# Mutations in a minibinder against a Chlorobiaceae MPN domain-containing protein

The target was an MPN domain-containing protein from Chlorobiaceae.

Target sequence: MKLPRRKFEIIQEHAVRDLPYECCGLLVGRKVVDHRGNIDNIVVEVAPCRNVLYYGKENGFEIAYNEFIDVEREAHSLGLVVVGSYHSHINSTAVPSRNDIDFASAGHSMLIISLYGGVPREVTSWLRRDSGGFHQEQIKVIA

Starting minibinder sequence: DVIDIILALLGIFPEFREEVEEMLAAADEEEYREFMALIQAAVETDDPEEKERLRRKAYRLFMRMWREYRERQREAQ

Backbone model:
Amino acid sequence: MKLPRRKFEIIQEHAVRDLPYECCGLLVGRKVVDHRGNIDNIVVEVAPCRNVLYYGKENGFEIAYNEFIDVEREAHSLGLVVVGSYHSHINSTAVPSRNDIDFASAGHSMLIISLYGGVPREVTSWLRRDSGGFHQEQIKVIA
Amino acid sequence: DVIDIILALLGIFPEFREEVEEMLAAADEEEYREFMALIQAAVETDDPEEKERLRRKAYRLFMRMWREYRERQREAQ
Repeated sequence: MKLPRRKFEIIQEHAVRDLPYECCGLLVGRKVVDHRGNIDNIVVEVAPCRNVLYYGKENGFEIAYNEFIDVEREAHSLGLVVVGSYHSHINSTAVPSRNDIDFASAGHSMLIISLYGGVPREVTSWLRRDSGGFHQEQIKVIA
Repeated sequence: DVIDIILALLGIFPEFREEVEEMLAAADEEEYREFMALIQAAVETDDPEEKERLRRKAYRLFMRMWREYRERQREAQ
């Protein structure tokens, strides 16, 4: 995954702002596939979304379909696509939960940012391949 | 109407009814059956915590089915 520094800062700020709840949002950009079929998602825009589980007892995130579809339509109008999602973990590792794995779509990146004591400490990104593998991908922060 | 029940349970605005119908009609048959079983179980359960758990499972599957549907449309262009 390639992630502009300014867009990464937006994600960090969102994760802090939404405390004590998990934040979530969408990653908008371009999917690049190399000659071997390896996917590299290029993030162009970050769309912070509302986590509709703010008042629930369980950890996790959920983006309403009504908000998702608006982001998808806007991305398409700019010649871009939704390439993935991001969410935060509070006082836990940036490793996908079972629910996160069940949510993952082939070819979409899942970025997880973990906060300890209200401070961002760890960021990971995960990619599901068509073969069914769910693997950590490298995040390349770009200017 | 089954679609109206789905929209209400998942908090989807009525203006998206036609798009949801189109996606469900094009969905993988096994995923559709799993999805409908979750919807029915969520509607029939009286325990609020179990109802919410089932709704969340149904919603996660719905969003996966939606993304798969949109990927197929994009590949067909």

All structures and binding effects described here were predicted by computation, not measured in a laboratory.

## Trial 1: Arg64Ala

With Arg64Ala, the binder's predicted association with the target deteriorated sharply. Arg64, in the binder's fourth helix, had only grazed the target's Asp102, Ala104 and Ser105, yet the alanine variant could not be placed reliably. The long, charged side chain may have mattered more than its light contacts suggested. The starting design remained the running best.

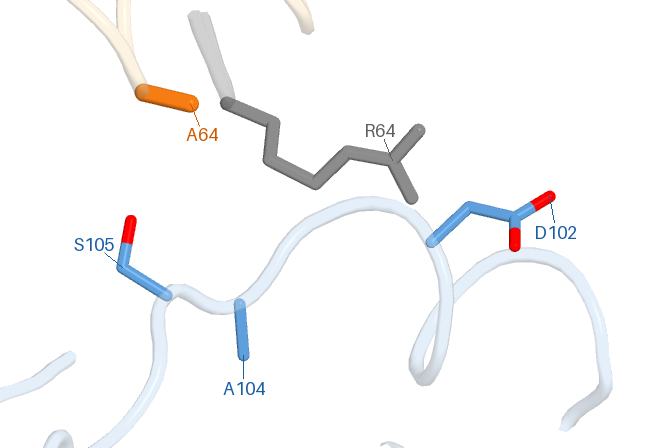
Arg64Ala beside the target's Asp102, Ala104 and Ser105, with the old side chain gray, the new one orange and target residues blue. Here and below, any dashes link polar atoms that lie close in one sampled model; the description keeps to bonds found in a majority of the models.

## Trial 2: Arg56Tyr

Arg56Tyr amounted to a major downgrade in predicted binding and was dropped. In the fourth helix, Arg56 had packed against the target's Leu53, formed a salt bridge with Glu58 and hydrogen-bonded to the Asn59 backbone. Tyrosine kept the packing but bonded to the target's Phe61 backbone instead. The binder shifted and its Tyr59 lost contacts, suggesting that the rigid ring fitted poorly.

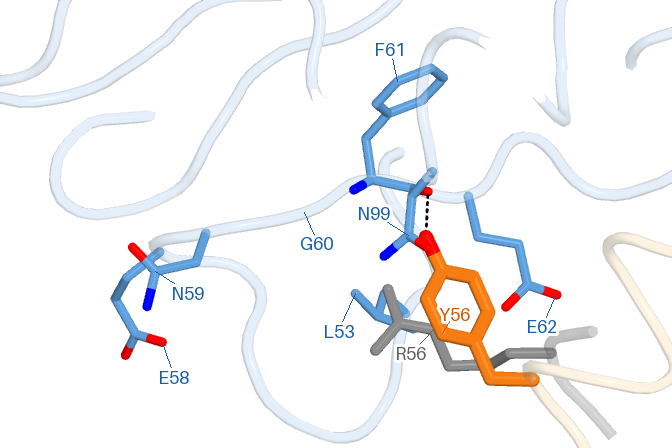
Arg56Tyr with the target's Leu53, Glu58, Asn59 and Phe61.

## Trial 3: Phe13Thr

Modelled binding after Phe13Thr moved downward relative to the running best. The binder's loop residue Phe13 had rested on the target's Asn66 and hydrogen-bonded to it through the backbone. Threonine scarcely reached Asn66, and the neighbouring Gly11 lost its own backbone bond. Branching close to the main chain may have distorted the loop. Phenylalanine was retained.

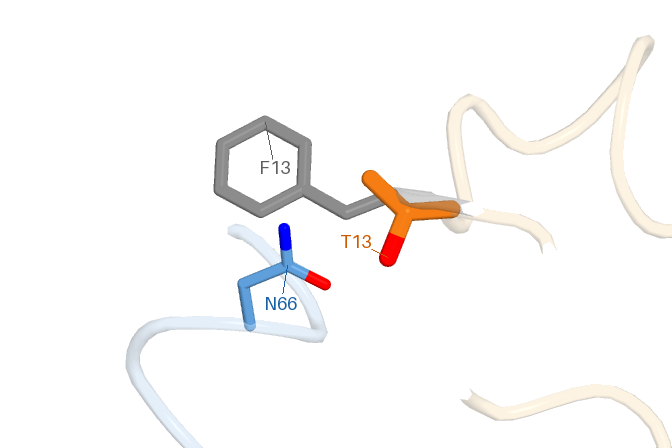
Phe13Thr next to the target's Asn66.

## Trial 4: Arg64Asn

Introducing Arg64Asn greatly lowered predicted binding. Asparagine turned a glancing contact into a hydrogen bond with the target's Ser105, but the binder's Arg56 lost its polar contacts and its Tyr59 came away from the target's Ala64. The local gain apparently did not compensate for losses along the helix, and the mutation was discarded.

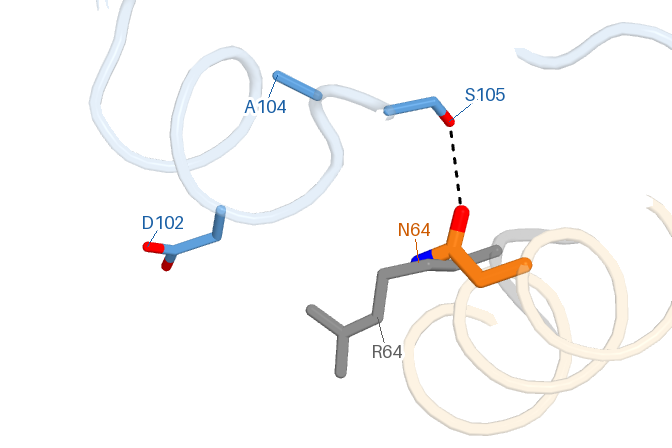
Arg64Asn near the target's Asp102, Ala104 and Ser105.

## Trial 5: Tyr59Arg

In the Tyr59Arg variant, the predicted bond with the target was much weaker than in the running best. Tyr59, in the fourth helix, had lain along the target's Glu62 through Tyr65, hydrogen-bonding to the Ile63 and Tyr65 backbones. With arginine, no dependable binding arrangement emerged. A long, flexible chain was probably a poor substitute for a flat ring, so tyrosine stayed.

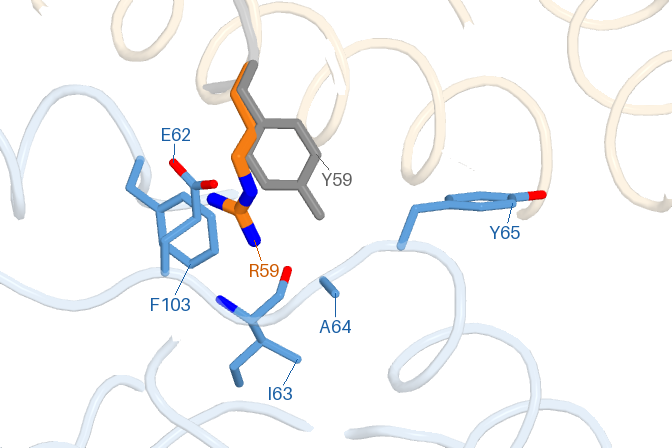
Tyr59Arg, overlaid on the earlier design's pose, with the target's Glu62 through Tyr65 and Phe103.

## Trial 6: Phe16Gln

With Phe16Gln, the modelled association deteriorated badly. The binder's loop residue Phe16 had covered Tyr65, Asn66 and Ile69 on a target helix. Glutamine reached only Tyr65, and the salt bridge from the binder's Glu19 to the target's Arg73 disappeared. This largely hydrophobic patch seemed to need a broad nonpolar partner, and the mutation was set aside.

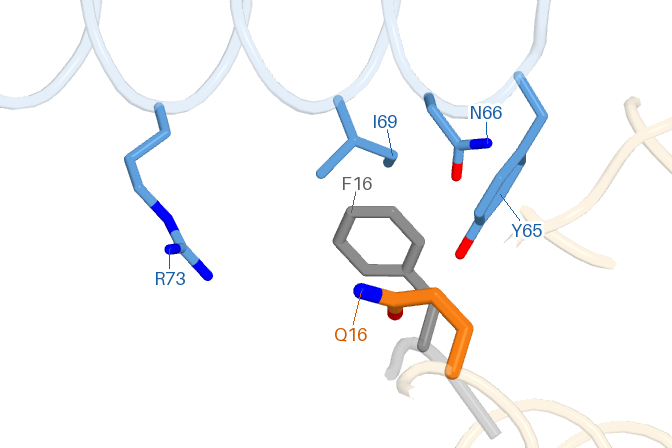
Phe16Gln against the target's Tyr65, Asn66, Ile69 and Arg73.

## Trial 7: Arg64Leu

Arg64Leu was a severe downgrade to predicted binding and was not kept. Where the binder's arginine had brushed the target's Asp102, Ala104 and Ser105, leucine left the whole docking uncertain. Like alanine and asparagine, it was shorter and uncharged, so reach or positive charge near the acidic Asp102 may have been the missing property.

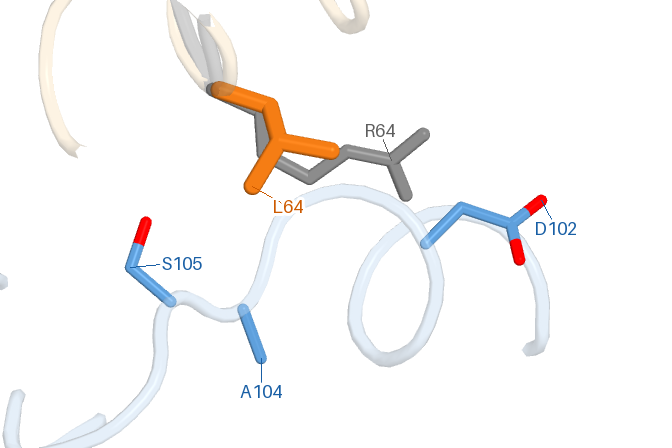
Arg64Leu, superimposed on the earlier design's pose, beside the target's Asp102, Ala104 and Ser105.

## Trial 8: Tyr59His

Predicted binding after Tyr59His moved steeply upward, and this variant became the running best. Histidine packed on the target's Glu62, giving up much of tyrosine's wider contact. Elsewhere, the binder's Glu52 settled against the target's Tyr55, and its Arg67 against the target's Phe68. The binder's Arg56 exchanged its bonds with the target's Glu58 and Asn59 for one to the Tyr55 backbone. A smaller ring may have let the helix seat better while preserving the flat shape that arginine lacked.

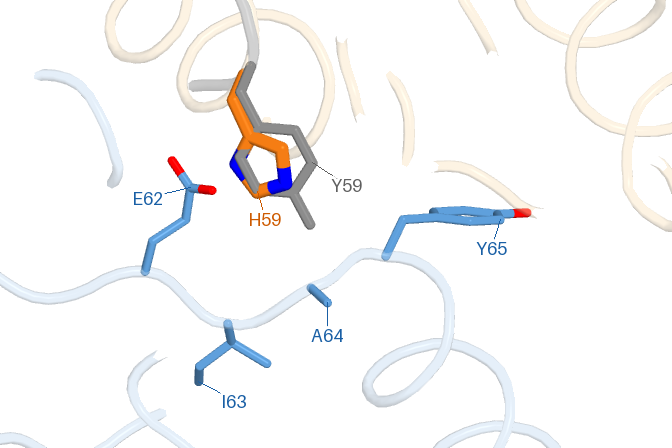
Tyr59His alongside the target's Glu62, Ile63, Ala64 and Tyr65.

## Trial 9: Arg74His

Introducing Arg74His left predicted binding essentially intact. Near the end of the binder's fourth helix, arginine and histidine both leaned on the target's Val81. That contact apparently did not require a full positive charge. The running best kept Arg74.

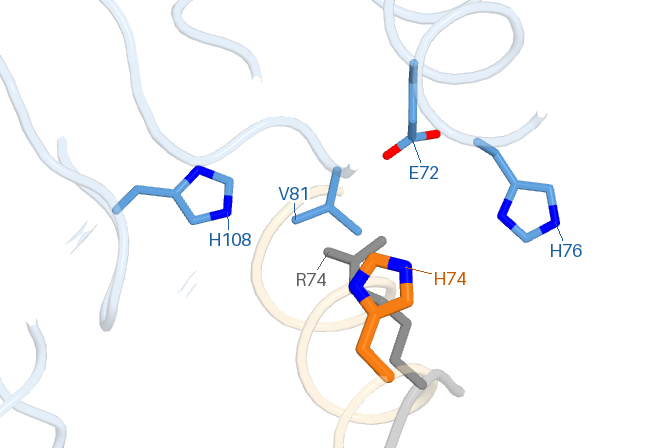
Arg74His with the target's Glu72, His76, Val81 and His108.

## Trial 10: Arg67Gln

In the Arg67Gln variant, the computed bond with the target was stronger than in the running best. Arg67, in the fourth helix, had packed on the target's Phe68, Phe103, Ser105 and His108, hydrogen-bonding to Ser105 and the Phe103 backbone. Glutamine gave up those bonds and the Phe103 contact, kept the remaining packing and hydrogen-bonded to His108. A shorter, neutral amide may have suited this partly aromatic site better. The mutation joined His59 in the running best.

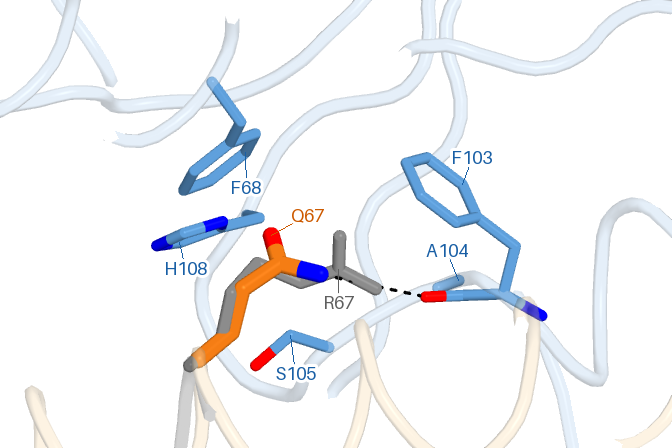
Arg67Gln among the target's Phe68, Phe103, Ser105 and His108.

## Trial 11: Ile12His

With Ile12His, the predicted association deteriorated greatly. The binder's Ile12 had packed on the target's Tyr65, whereas histidine found no lasting contact. The flanking Gly11 and Phe13 also lost their backbone bonds to the target's Asn66. Isoleucine's hydrophobic contact probably held the loop in position, and it was retained.

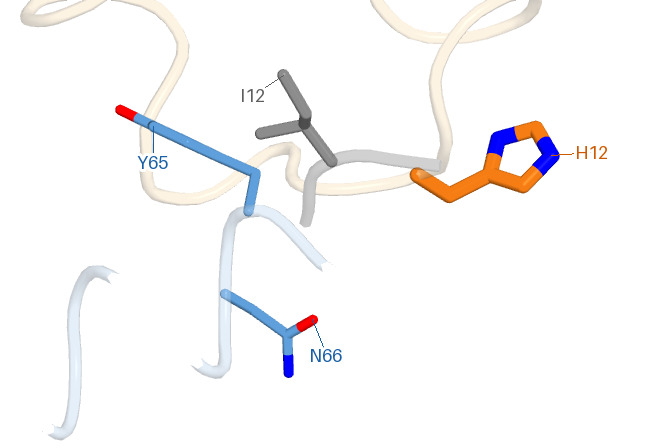
Ile12His near the target's Tyr65 and Asn66.

## Trial 12: Glu19Arg

Glu19Arg was roughly neutral for predicted binding. Glu19, in the binder's second helix, had formed a salt bridge with the target's Arg73, and the mutation brought like charges together instead. The bridge thus seemed dispensable, perhaps because flexible charged groups can turn toward water. The running best was unchanged.

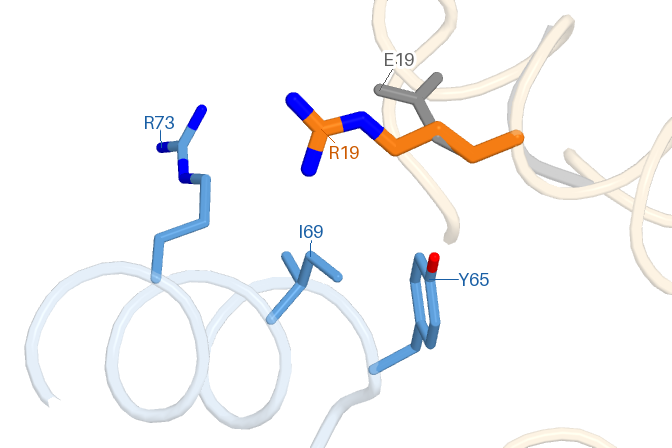
Glu19Arg with the target's Tyr65, Ile69 and Arg73.

## Trial 13: Phe16Lys

Modelled binding after Phe16Lys fell far below that of the running best. The binder lost the ring that had covered the target's Tyr65, Asn66 and Ile69, and its position on the target became uncertain. As with glutamine, a flexible chain with a polar tip seemed unable to replace the hydrophobic surface. Phe16 stayed.

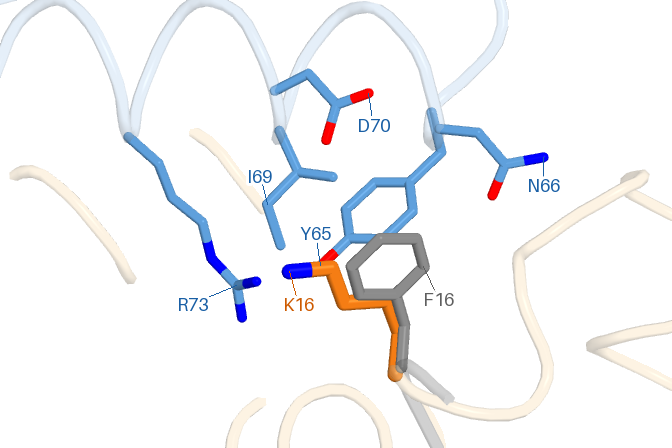
Phe16Lys, laid over the earlier design's pose, with the target's Tyr65, Asn66, Ile69 and Arg73.

## Trial 14: Glu19Tyr

Introducing Glu19Tyr lowered predicted binding substantially, and the mutation was dropped. In place of the salt bridge, tyrosine packed on the target's Ile69 and Arg73 and hydrogen-bonded to the latter. These contacts did not explain the decline. Nor was loss of the bridge a sufficient reason, since arginine had been tolerated here.

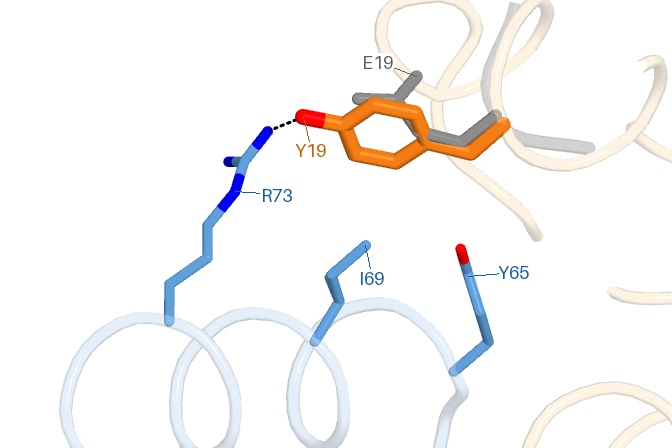
Glu19Tyr against the target's Tyr65, Ile69 and Arg73.

## Trial 15: Arg56Phe

In the Arg56Phe variant, the expected bond with the target was far weaker than in the running best. Phenylalanine packed on the target's Leu53 and Glu62 but could not reproduce arginine's hydrogen bond to the target's Tyr55 backbone. The binder moved, and its Arg60 lost a hydrogen bond to the target's Asn99. Both aromatic replacements had now displaced the binder, suggesting a need for flexibility here. Arg56 remained.

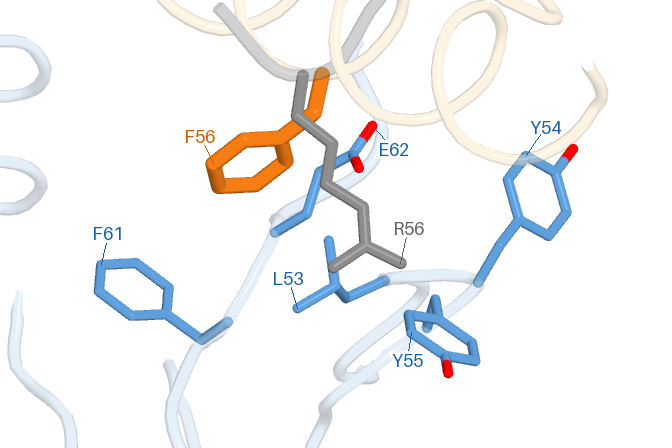
Arg56Phe with the target's Leu53, Tyr55 and Glu62.

## Trial 16: Arg55Lys

With Arg55Lys, the computed association deteriorated steeply. Arg55, in the fourth helix, had formed a salt bridge with the target's Glu62, but lysine made no persistent contact. The binder's Glu52 and Arg56 also lost their hold on the target's Tyr55. Charge alone seemed insufficient without arginine's longer reach and forked guanidinium group, and lysine was not adopted.

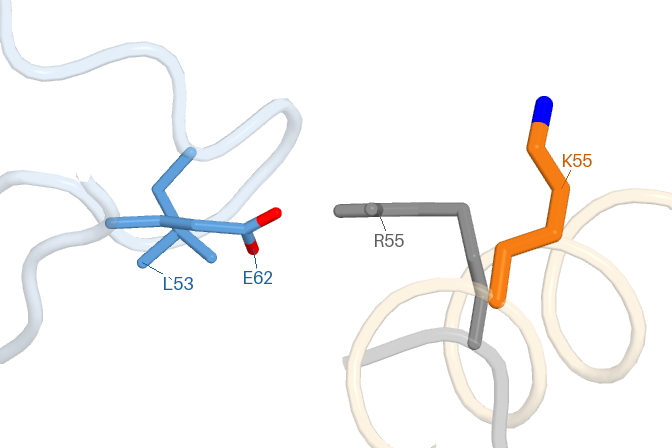
Arg55Lys near the target's Leu53 and Glu62.

## Trial 17: Phe13Asp

Phe13Asp counted as a near-neutral mutation for predicted binding and was not carried forward. Aspartate preserved both the packing and the backbone hydrogen bond to the target's Asn66. Taken with threonine's result in the starting design, this suggested that the binder's loop geometry mattered more here than an aromatic ring.

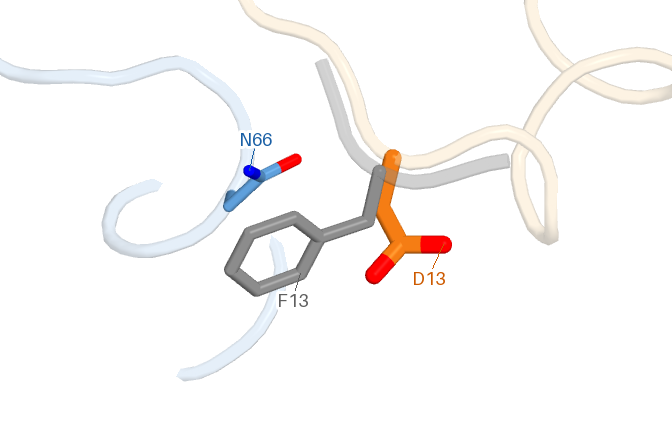
Phe13Asp beside the target's Asn66.

## Trial 18: Arg55Leu

Predicted binding after Arg55Leu moved sharply downward from the running best. Leucine could not form a salt bridge with the target's Glu62, and no trustworthy complex was obtained. Together with the lysine result, this pointed to a specific need for arginine, which was kept.

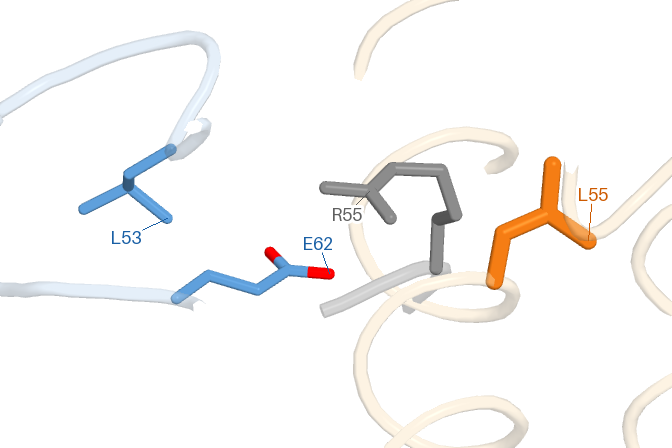
Arg55Leu, placed on the earlier design's pose, with the target's Leu53 and Glu62.

## Trial 19: Glu52Asn

Introducing Glu52Asn was predicted to lower binding heavily. Glu52, in the fourth helix, had rested against the target's Tyr55, and the asparagine variant had no well-defined placement. The shorter, neutral residue may have missed the ring or destabilized the helix, though the contacts could not settle this. Glutamate was retained.

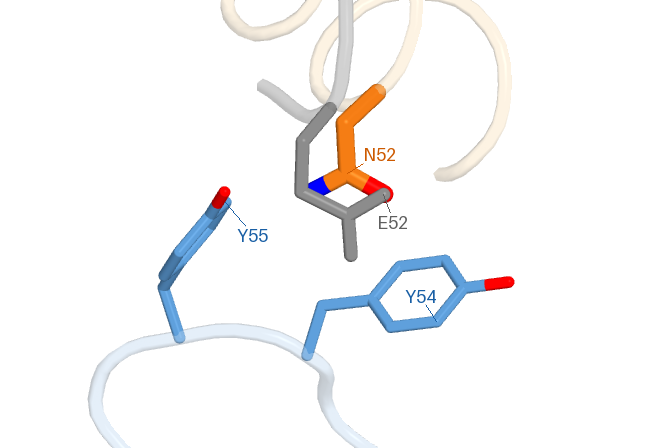
Glu52Asn next to the target's Tyr54 and Tyr55.

## The final design

The best design overall carried Tyr59His and Arg67Gln. Its interface was modelled with confidence, and its predicted binding was far better than that of the starting design.

Final sequence: DVIDIILALLGIFPEFREEVEEMLAAADEEEYREFMALIQAAVETDDPEEKERLRRKAHRLFMRMWQEYRERQREAQ

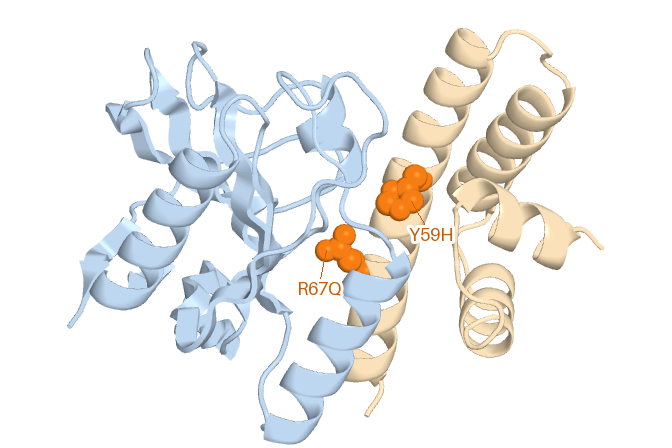
The whole final complex, with the target pale blue, the binder pale orange and the side chains that differ from the start as orange spheres.

## What the predictions favored

The predictions favored hydrophobic cover for the target's Tyr65, Phe68, Ile69 and Phe103. The binder's Ile12 and Phe16 supplied part of it and did not tolerate the polar replacements tried. Its Phe62, Met63 and Trp66 supplied more but were never varied. Binder position 13 accepted phenylalanine or aspartate, both preserving the backbone bond to the target's Asn66.

Along the binder's fourth helix, the predictions favored a compact ring, histidine, at 59 and a neutral amide, glutamine, at 67 facing the target's His108. They also favored the binder's Glu52 against the target's Tyr55, and arginines at 55, 56 and 64. These respectively paired with the target's Glu62 and, in the final model, hydrogen-bonded to its Tyr55 and Asp102 backbones. Binder position 19 accepted either charge, and 74 accepted histidine.

The substitutions to avoid, by these predictions, were aromatic rings at binder position 56, tyrosine at 19, threonine at 13, arginine at 59, asparagine at 52 and shorter residues at 55 or 64. Added contacts were no guarantee of better predicted binding, especially when neighbouring residues lost theirs.